A helical surface that mixes exposed leucines with charged side chains poses a double problem: a binder must cover the nonpolar groups while leaving the charges either solvated or paired. The target here, a putative transcription regulator from Corynebacterium, presented such a surface to a 72-residue minibinder.

Target sequence: MFSSQQLPLYERKANLFKGLAHPYRIRILEILSTESQVPVSAMIQETGLESSHLSQHLAVLRKYGLVTSERNANAVSYSLTHPQVADLLRTARALLNQMLAHSSDQLTSISTLPDIEAHPEQNGTQVSGVTTA

Starting binder: SKREIVEDMKEIMEKYKDKDPKAFKKMYNMAEKVYNKLAEKGEDDEDASEAFMFFLLAMLDFLFNLMLLDNQ

The predicted pose of the binder on its target:
């Protein structure tokens, strides 16, 4: 059960997840993970997004406290609010890779067992072991 | 390899040892257990792979909680 002190922290955690839950926002955060003070023009070039689309995603990231902006002369640049975001993205990639490897193993197992366990010998179809690492 | 990834995660959590030493100690002990399980049972063992996946989930939670501390 959440205590009255714990519930606000869970709401803040949920809001961080809302900021992360979009492919383009993940890509933006990856760009910002490799360098700070990235100009909007560089992010347009790296993402291939239209300027208005990028602005919308940056607004969401700012809303949830994941990025900060700074005006440098005549350009706006962005940085991560939390350096931990870079480590979180690295960890999430490792988890995704583990999940994809597991799904590939399951698909391979299904394809190598065309019949249920008690099946006659296969006629002309030999599912060679597509070996996953 | 998964063990190499566990070692990478140990380096990451070390960056934040002073921010939350109690959470760090818990995560570090979990990393050691997962490493040893992978070494003992093998990288492709189902139980070891499951423990590795749960470790990565715990690592994500650890990093999220550190971000919450920065915002307080």

All structures and outcomes came from a prediction model and its scoring of the interface, and none was confirmed by experiment. Every substitution was made in the binder, and each mutant was built from and compared with the incumbent, the best design up to that point.

## Mutant 1: M59F and L60F

Both substitutions lay in binder helix 3, where Met59 touched target Thr91 and Leu60 rested against target Leu88, Thr91 and Ala92. The pair was predicted to be severely damaging. The mutant could not be placed reliably on the target. Two rigid rings may have needed more room than was available, although their effects could not be separated.

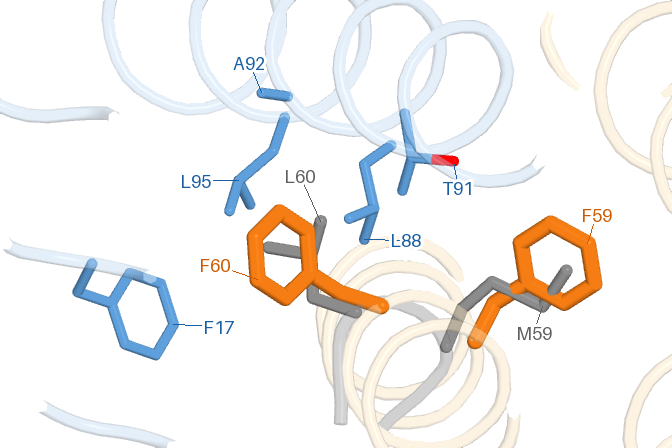
L60F and M59F near target Leu88, Thr91 and Ala92, with old side chains gray, new ones orange and target residues blue. Each close-up shows one of several predicted models, with close polar atoms joined by dashes; the text follows the consensus of the predictions, so the two can differ.

## Mutant 2: M67Y

Met67, late in helix 3, contacted target Leu16, His82, Gln84 and Val85. With tyrosine there, predicted affinity was far lower, and no dependable binding geometry emerged. Methionine can bend to follow an uneven surface, which a bulky phenol probably could not do here.

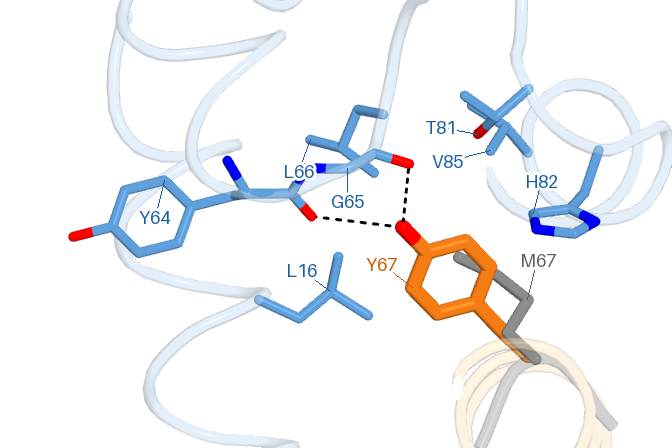
M67Y among target Leu16, His82 and Val85.

## Mutant 3: I12K and D44S

Ile12 in helix 1 lay against target Asp87 and Arg90, while the loop residue Asp44 grazed target Ala133. The mutant was inferior by the score. Its placement was uncertain, so repulsion between the new lysine and target Arg90 remained only a possible explanation.

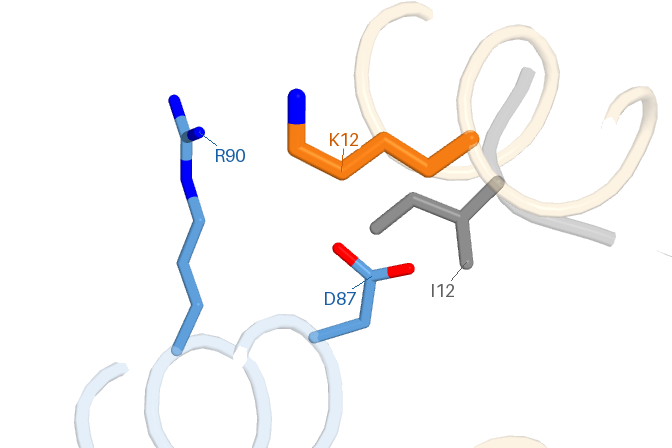
I12K beside target Asp87 and Arg90.

## Mutant 4: S49D and L68F

At opposite ends of helix 3, Ser49 brushed target Gln98 and Leu68 leaned on target Arg12 and Lys13. The modelled interaction got weaker. Asp49 formed hydrogen bonds to target Gln98 and His102, Phe68 met target Leu9 and Arg12, and the binder shifted. The added hydrogen bonds apparently did not compensate for the altered fit.

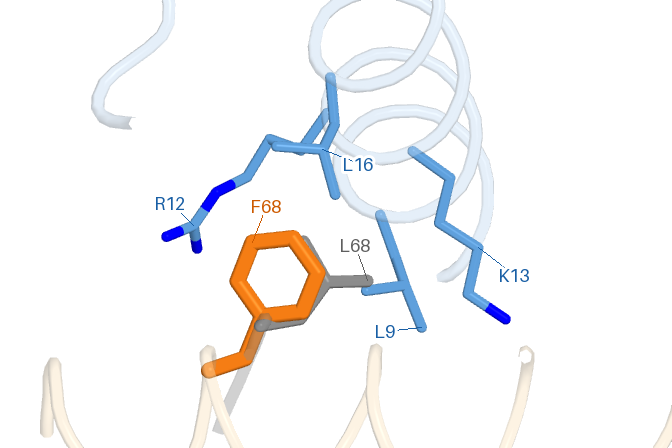
L68F with target Leu9, Arg12, Lys13 and Leu16.

## Mutant 5: M53V and L60Q

Met53 in helix 3 touched target Gln98, and Leu60 covered target Leu88, Thr91 and Ala92. Predicted affinity was lower after the exchange. Both new residues kept those partners, though the binder moved. Burying a polar amide at position 60 was a plausible cost, but the shorter valine may also have contributed.

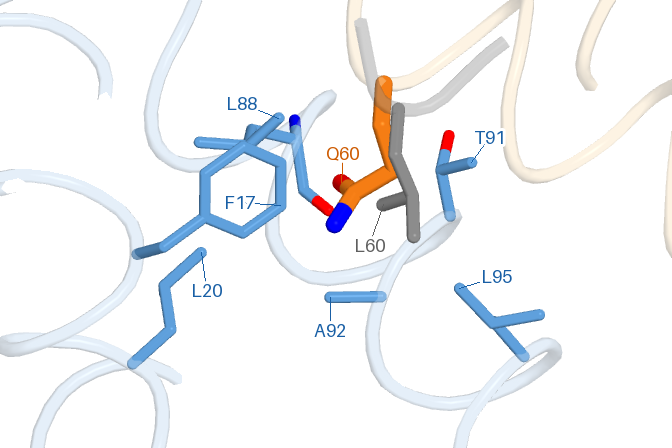
L60Q facing target Leu88, Thr91 and Ala92.

## Mutant 6: K19I and F54S

Lys19 in helix 1 only just reached target Gln84, and Phe54 in helix 3 had no consistent target partner. This combination was predicted to be advantageous and became the incumbent. Ile19 remained marginal and Ser54 stayed out of the interface, but the binder sat differently on the target. Direct contacts did not explain the gain.

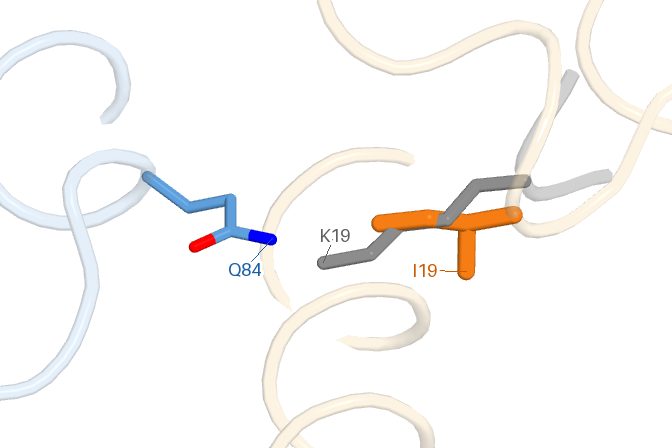
K19I near target Gln84.

## Mutant 7: Y16H and Q72F

Tyr16 in helix 1 lay across target Pro83, Gln84 and Asp87, hydrogen bonding to Asp87 and to the backbone of the other two. The terminal Gln72 skimmed target Arg12. The modelled interaction got much weaker in this mutant. His16 kept the Gln84 contact and the Asp87 bond but lacked the backbone bonds, while Phe72 met target Arg12 and Leu16. Histidine was perhaps too short to reach the target backbone.

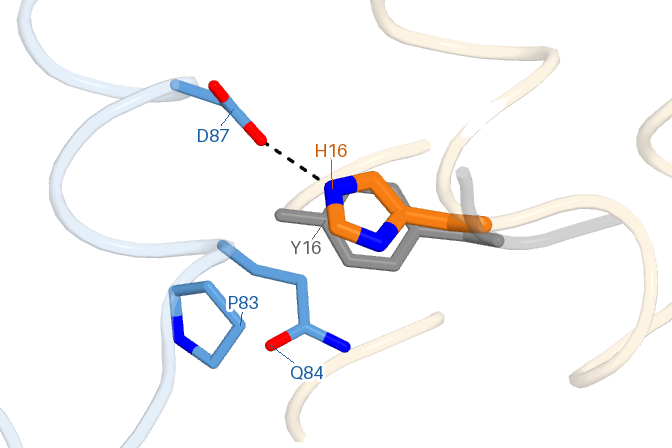
Y16H with target Pro83, Gln84 and Asp87.

## Mutant 8: F62Y

This substitution added a hydroxyl to Phe62, a helix 3 residue without lasting target contact. The mutant was superior by the score and was carried forward. Tyr62 did not engage the target either, so the benefit was presumably indirect, perhaps through the way the binder's own helices fitted together.

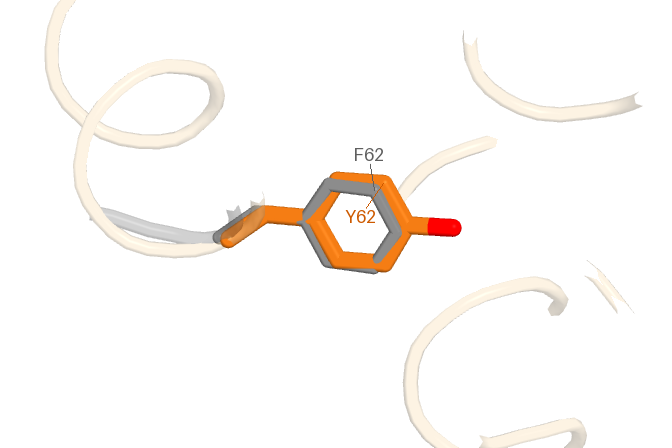
F62Y, with no target residue close enough to draw.

## Mutant 9: M30F

Met30 sat in helix 2, outside the interface. Phenylalanine was predicted to be tolerated, with essentially no change, and the incumbent was retained. Phe30 likewise found no target partner. Binder Tyr16 lost its hydrogen bond to the backbone of target Gln84, which suggested that this particular bond was dispensable.

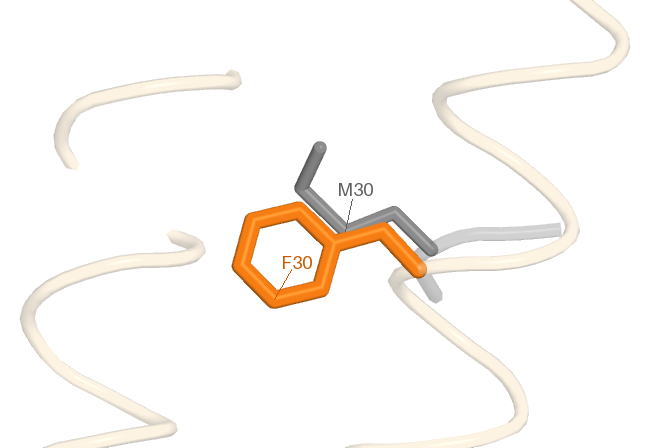
M30F, with no target residue within drawing range.

## Mutant 10: L56A and D61E

In helix 3, Leu56 covered target Ala94 and Leu95, and Asp61 formed a salt bridge with target Lys13. The mutant's predicted affinity was much lower. Glu61 preserved the bridge, but Ala56 reached only Leu95. Binder Lys2 and Ile5 gained contacts with target Gln98 and Ala94, respectively. Lost nonpolar coverage seemed the likelier cause, although the longer acid was not tested alone.

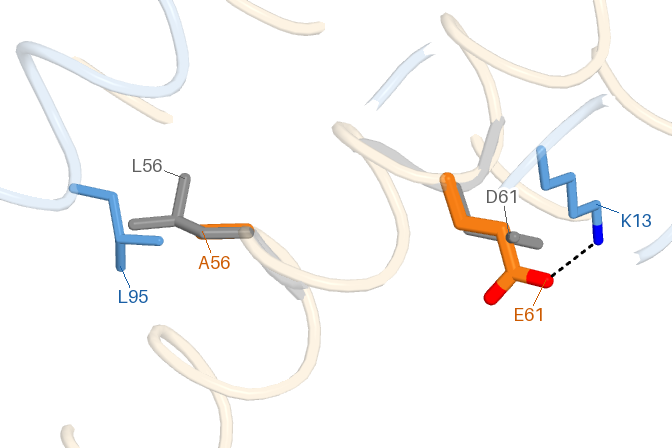
L56A and D61E with target Lys13 and Leu95, the old binder laid onto the new pose.

## Mutant 11: Y16W and M67L

Tyr16 was hydrogen bonded to target Pro83, Gln84 and Asp87, while Met67 touched target Leu16, His82, Gln84 and Val85. Replacing both was predicted to be highly damaging. Trp16 kept the Asp87 bond without the backbone bonds, Leu67 missed target Leu16, and binder Leu63 lost target Gln84. Preserving aromatic or aliphatic character was apparently insufficient when side-chain shape changed.

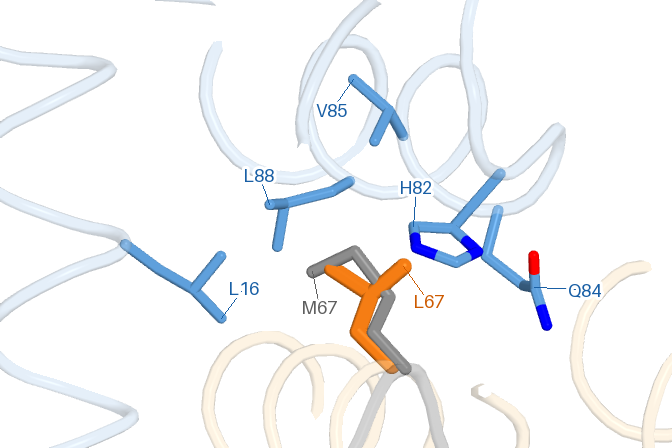
M67L among target Leu16, His82, Gln84 and Val85.

## Mutant 12: M9S and L57E

Met9 in helix 1 contacted target Thr91, and Leu57 in helix 3 met target Leu95. By the score, the mutant was far inferior, and the model found no convincing arrangement for the complex. Serine offers little nonpolar surface and glutamate is costly to desolvate beside a leucine, so either could have been responsible.

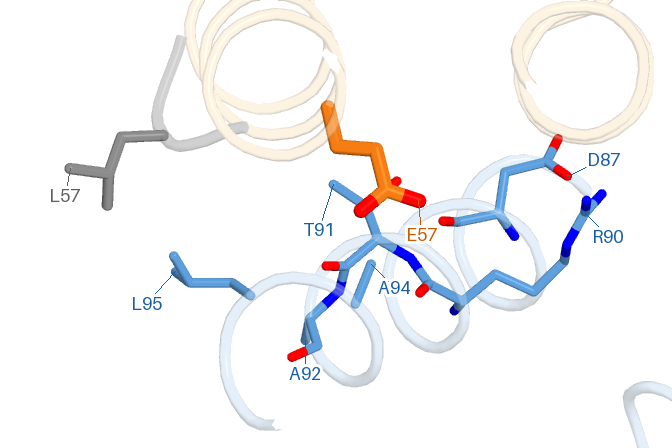
L57E with target Thr91, Ala94 and Leu95, the mutant laid onto the earlier design's pose.

## Mutant 13: E50S and F52L

Early in helix 3, Glu50 had no regular target contact and Phe52 rested on target Gln98. The modelled interaction got stronger, and both substitutions entered the incumbent. Ser50 stayed clear of the target, and Leu52 kept the Gln98 contact. Binder Lys2, Asp8 and Met53 gained contacts with target Gln98, Arg90 and Leu95, respectively, while binder Met59 left target Thr91 and Tyr16 lost its bond to the target Gln84 backbone. A smaller side chain may have let the helices settle more favorably, but neither substitution could be credited alone.

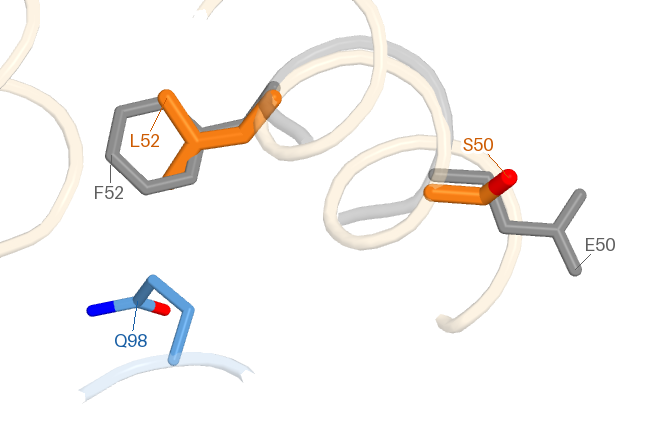
F52L and E50S near target Gln98.

## Mutant 14: M67K

In the new incumbent, Met67 touched target His82 and Gln84. Lysine was predicted to be very damaging. It retained only His82, and binder Asp8, Tyr16 and Leu63 lost interactions with target Arg90, Pro83 and Gln84, respectively. Lysine is also long and flexible, so its charge was the probable difficulty.

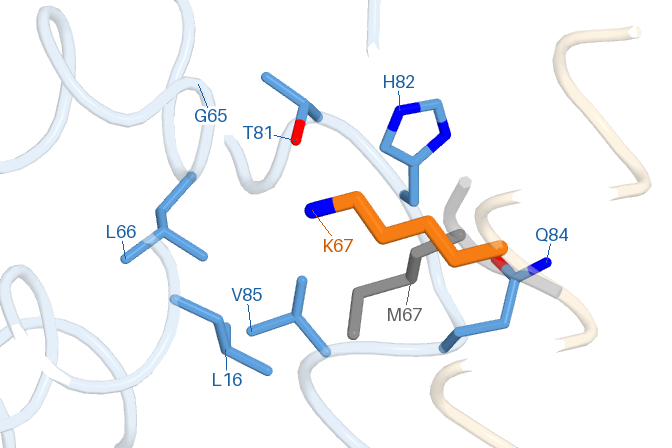
M67K with target Leu16, His82, Gln84 and Val85.

## Mutant 15: K15F

Lys15 in helix 1 formed a salt bridge with target Asp87. Predicted affinity was far lower with phenylalanine, and the binder's position became unreliable. This single substitution suggested that the target carboxylate needed its positive partner, though the ring's bulk could also have interfered.

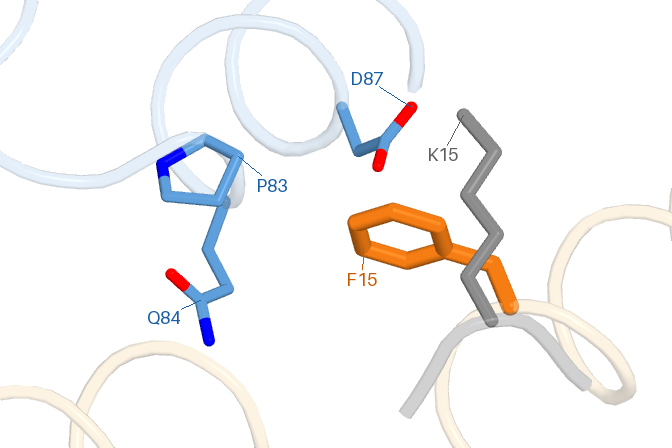
K15F near target Pro83, Gln84 and Asp87, the mutant laid onto the earlier design's pose.

## Mutant 16: Y16F and L66D

Tyr16 was hydrogen bonded to target Asp87 and the Pro83 backbone, and Leu66 in helix 3 touched target Gln84. The modelled interaction got far weaker, leaving no trustworthy geometry to inspect. Phenylalanine lacks the hydroxyl that tyrosine uses for such bonds, but aspartate, which is charged and a poor helix former, offered a competing explanation.

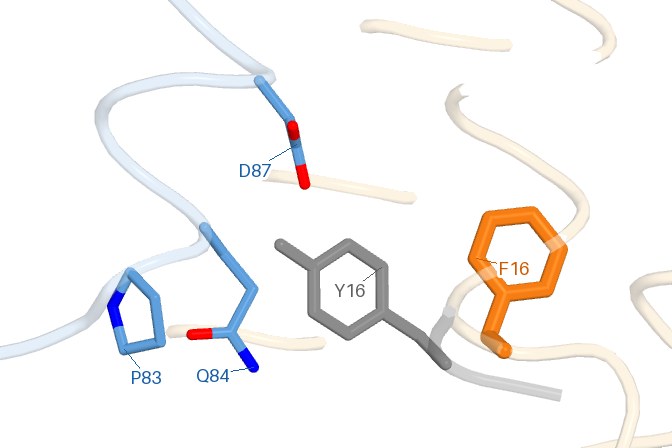
Y16F beside target Pro83, Gln84 and Asp87.

## Mutant 17: Y16M and N71L

Tyr16 engaged target Pro83, Gln84 and Asp87, whereas Asn71, at the end of helix 3, lightly touched target Arg12 and His82. This mutant was markedly inferior by the score. Met16 had no stable target contact, and binder Asp8 and Leu63 lost target Arg90 and Gln84, respectively. Leu71 met target Leu16 and His82, binder Met67 reached target Val85 and Leu88, and binder Glu11 paired with Arg90. These gains seemingly could not replace what the tyrosine had supplied.

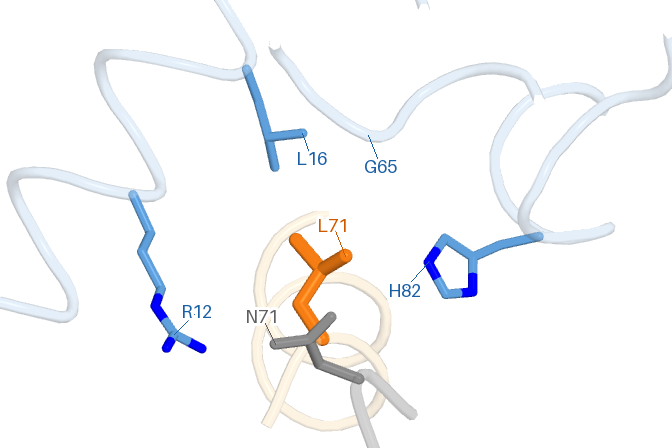
N71L with target Arg12, Leu16 and His82.

## Mutant 18: Y16R and L63Y

Tyr16 and Leu63 approached target Gln84 and Asp87 from helices 1 and 3, with the tyrosine also bonding to target Pro83 and the leucine touching target Leu88. Together, the substitutions were predicted to be strongly damaging. No well-defined complex resulted. Arginine might in principle pair with Asp87, but lost tyrosine bonds or crowding at position 63 may have outweighed that attraction.

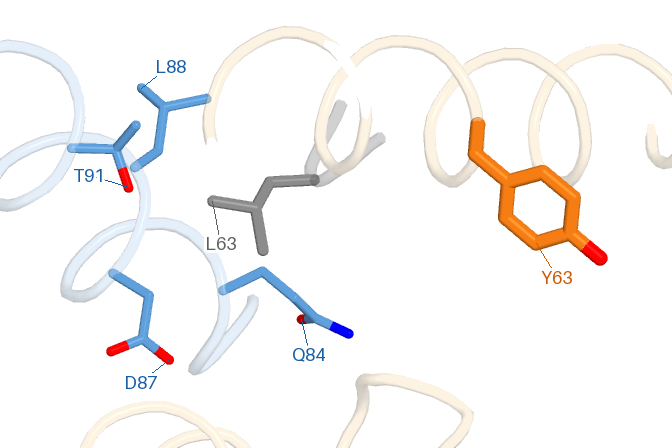
L63Y near target Gln84, Asp87 and Leu88, the mutant laid onto the earlier design's pose.

## Mutant 19: M9H and M67V

Met9 lay against target Thr91, and Met67 against target His82 and Gln84. Without these methionines, predicted affinity was much lower and the binding arrangement was unresolved. Histidine is more polar and valine is short and β-branched, so either could have spoiled the fit.

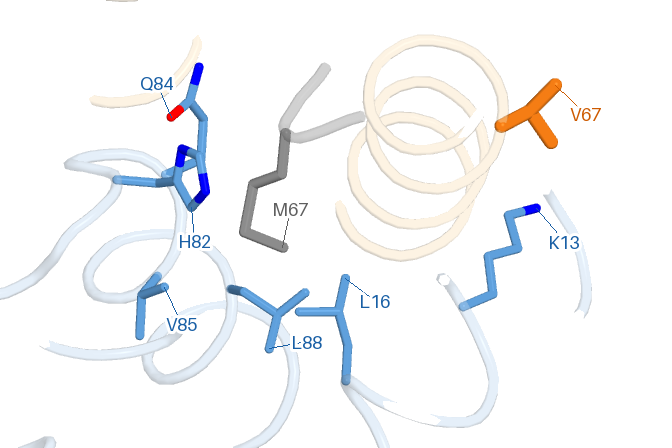
M67V with target Leu16, His82 and Gln84, the mutant laid onto the earlier design's pose.

## The final design and the target's preferences

The best design overall was mutant 13, which carried K19I, F54S, F62Y, E50S and F52L and was far superior to the start by the score. Its interface was predicted with confidence.

Final binder: SKREIVEDMKEIMEKYKDIDPKAFKKMYNMAEKVYNKLAEKGEDDEDASSALMSFLLAMLDYLFNLMLLDNQ

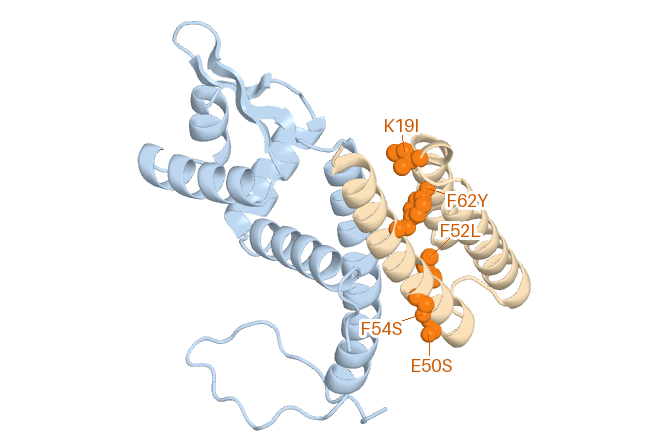
The final complex, with the target pale blue, the binder pale orange and side chains that differ from the start as orange spheres.

The predictions favored a nonpolar face on binder helix 3. Leu56, Leu57, Leu60 and Leu63 covered the target helix from Leu88 to Leu95, Met53 extended that coverage to target Met99, and Phe64 contacted target Leu16, Phe17, Leu20 and Leu88, although it was never varied. Methionine was preferred at binder position 67, where tyrosine and lysine were each predicted to be very damaging, as were leucine and valine in double mutants.

Around this face, the predictions favored matched polar groups: binder Lys15 with target Asp87, and binder Tyr16 with target Asp87 and the Pro83 backbone. Every mutant lacking that tyrosine was far inferior by the score, though each carried a second substitution. The final model also paired binder Asp8 with target Arg90, and binder Asp61 and Asn65 with target Lys13.

The predicted gains came from the edge of the interface or outside it. For this target, the predictions therefore favored adjusting the periphery, while avoiding extra bulk, shortened side chains or buried polarity in the nonpolar face, and keeping the partners of target Asp87 in place.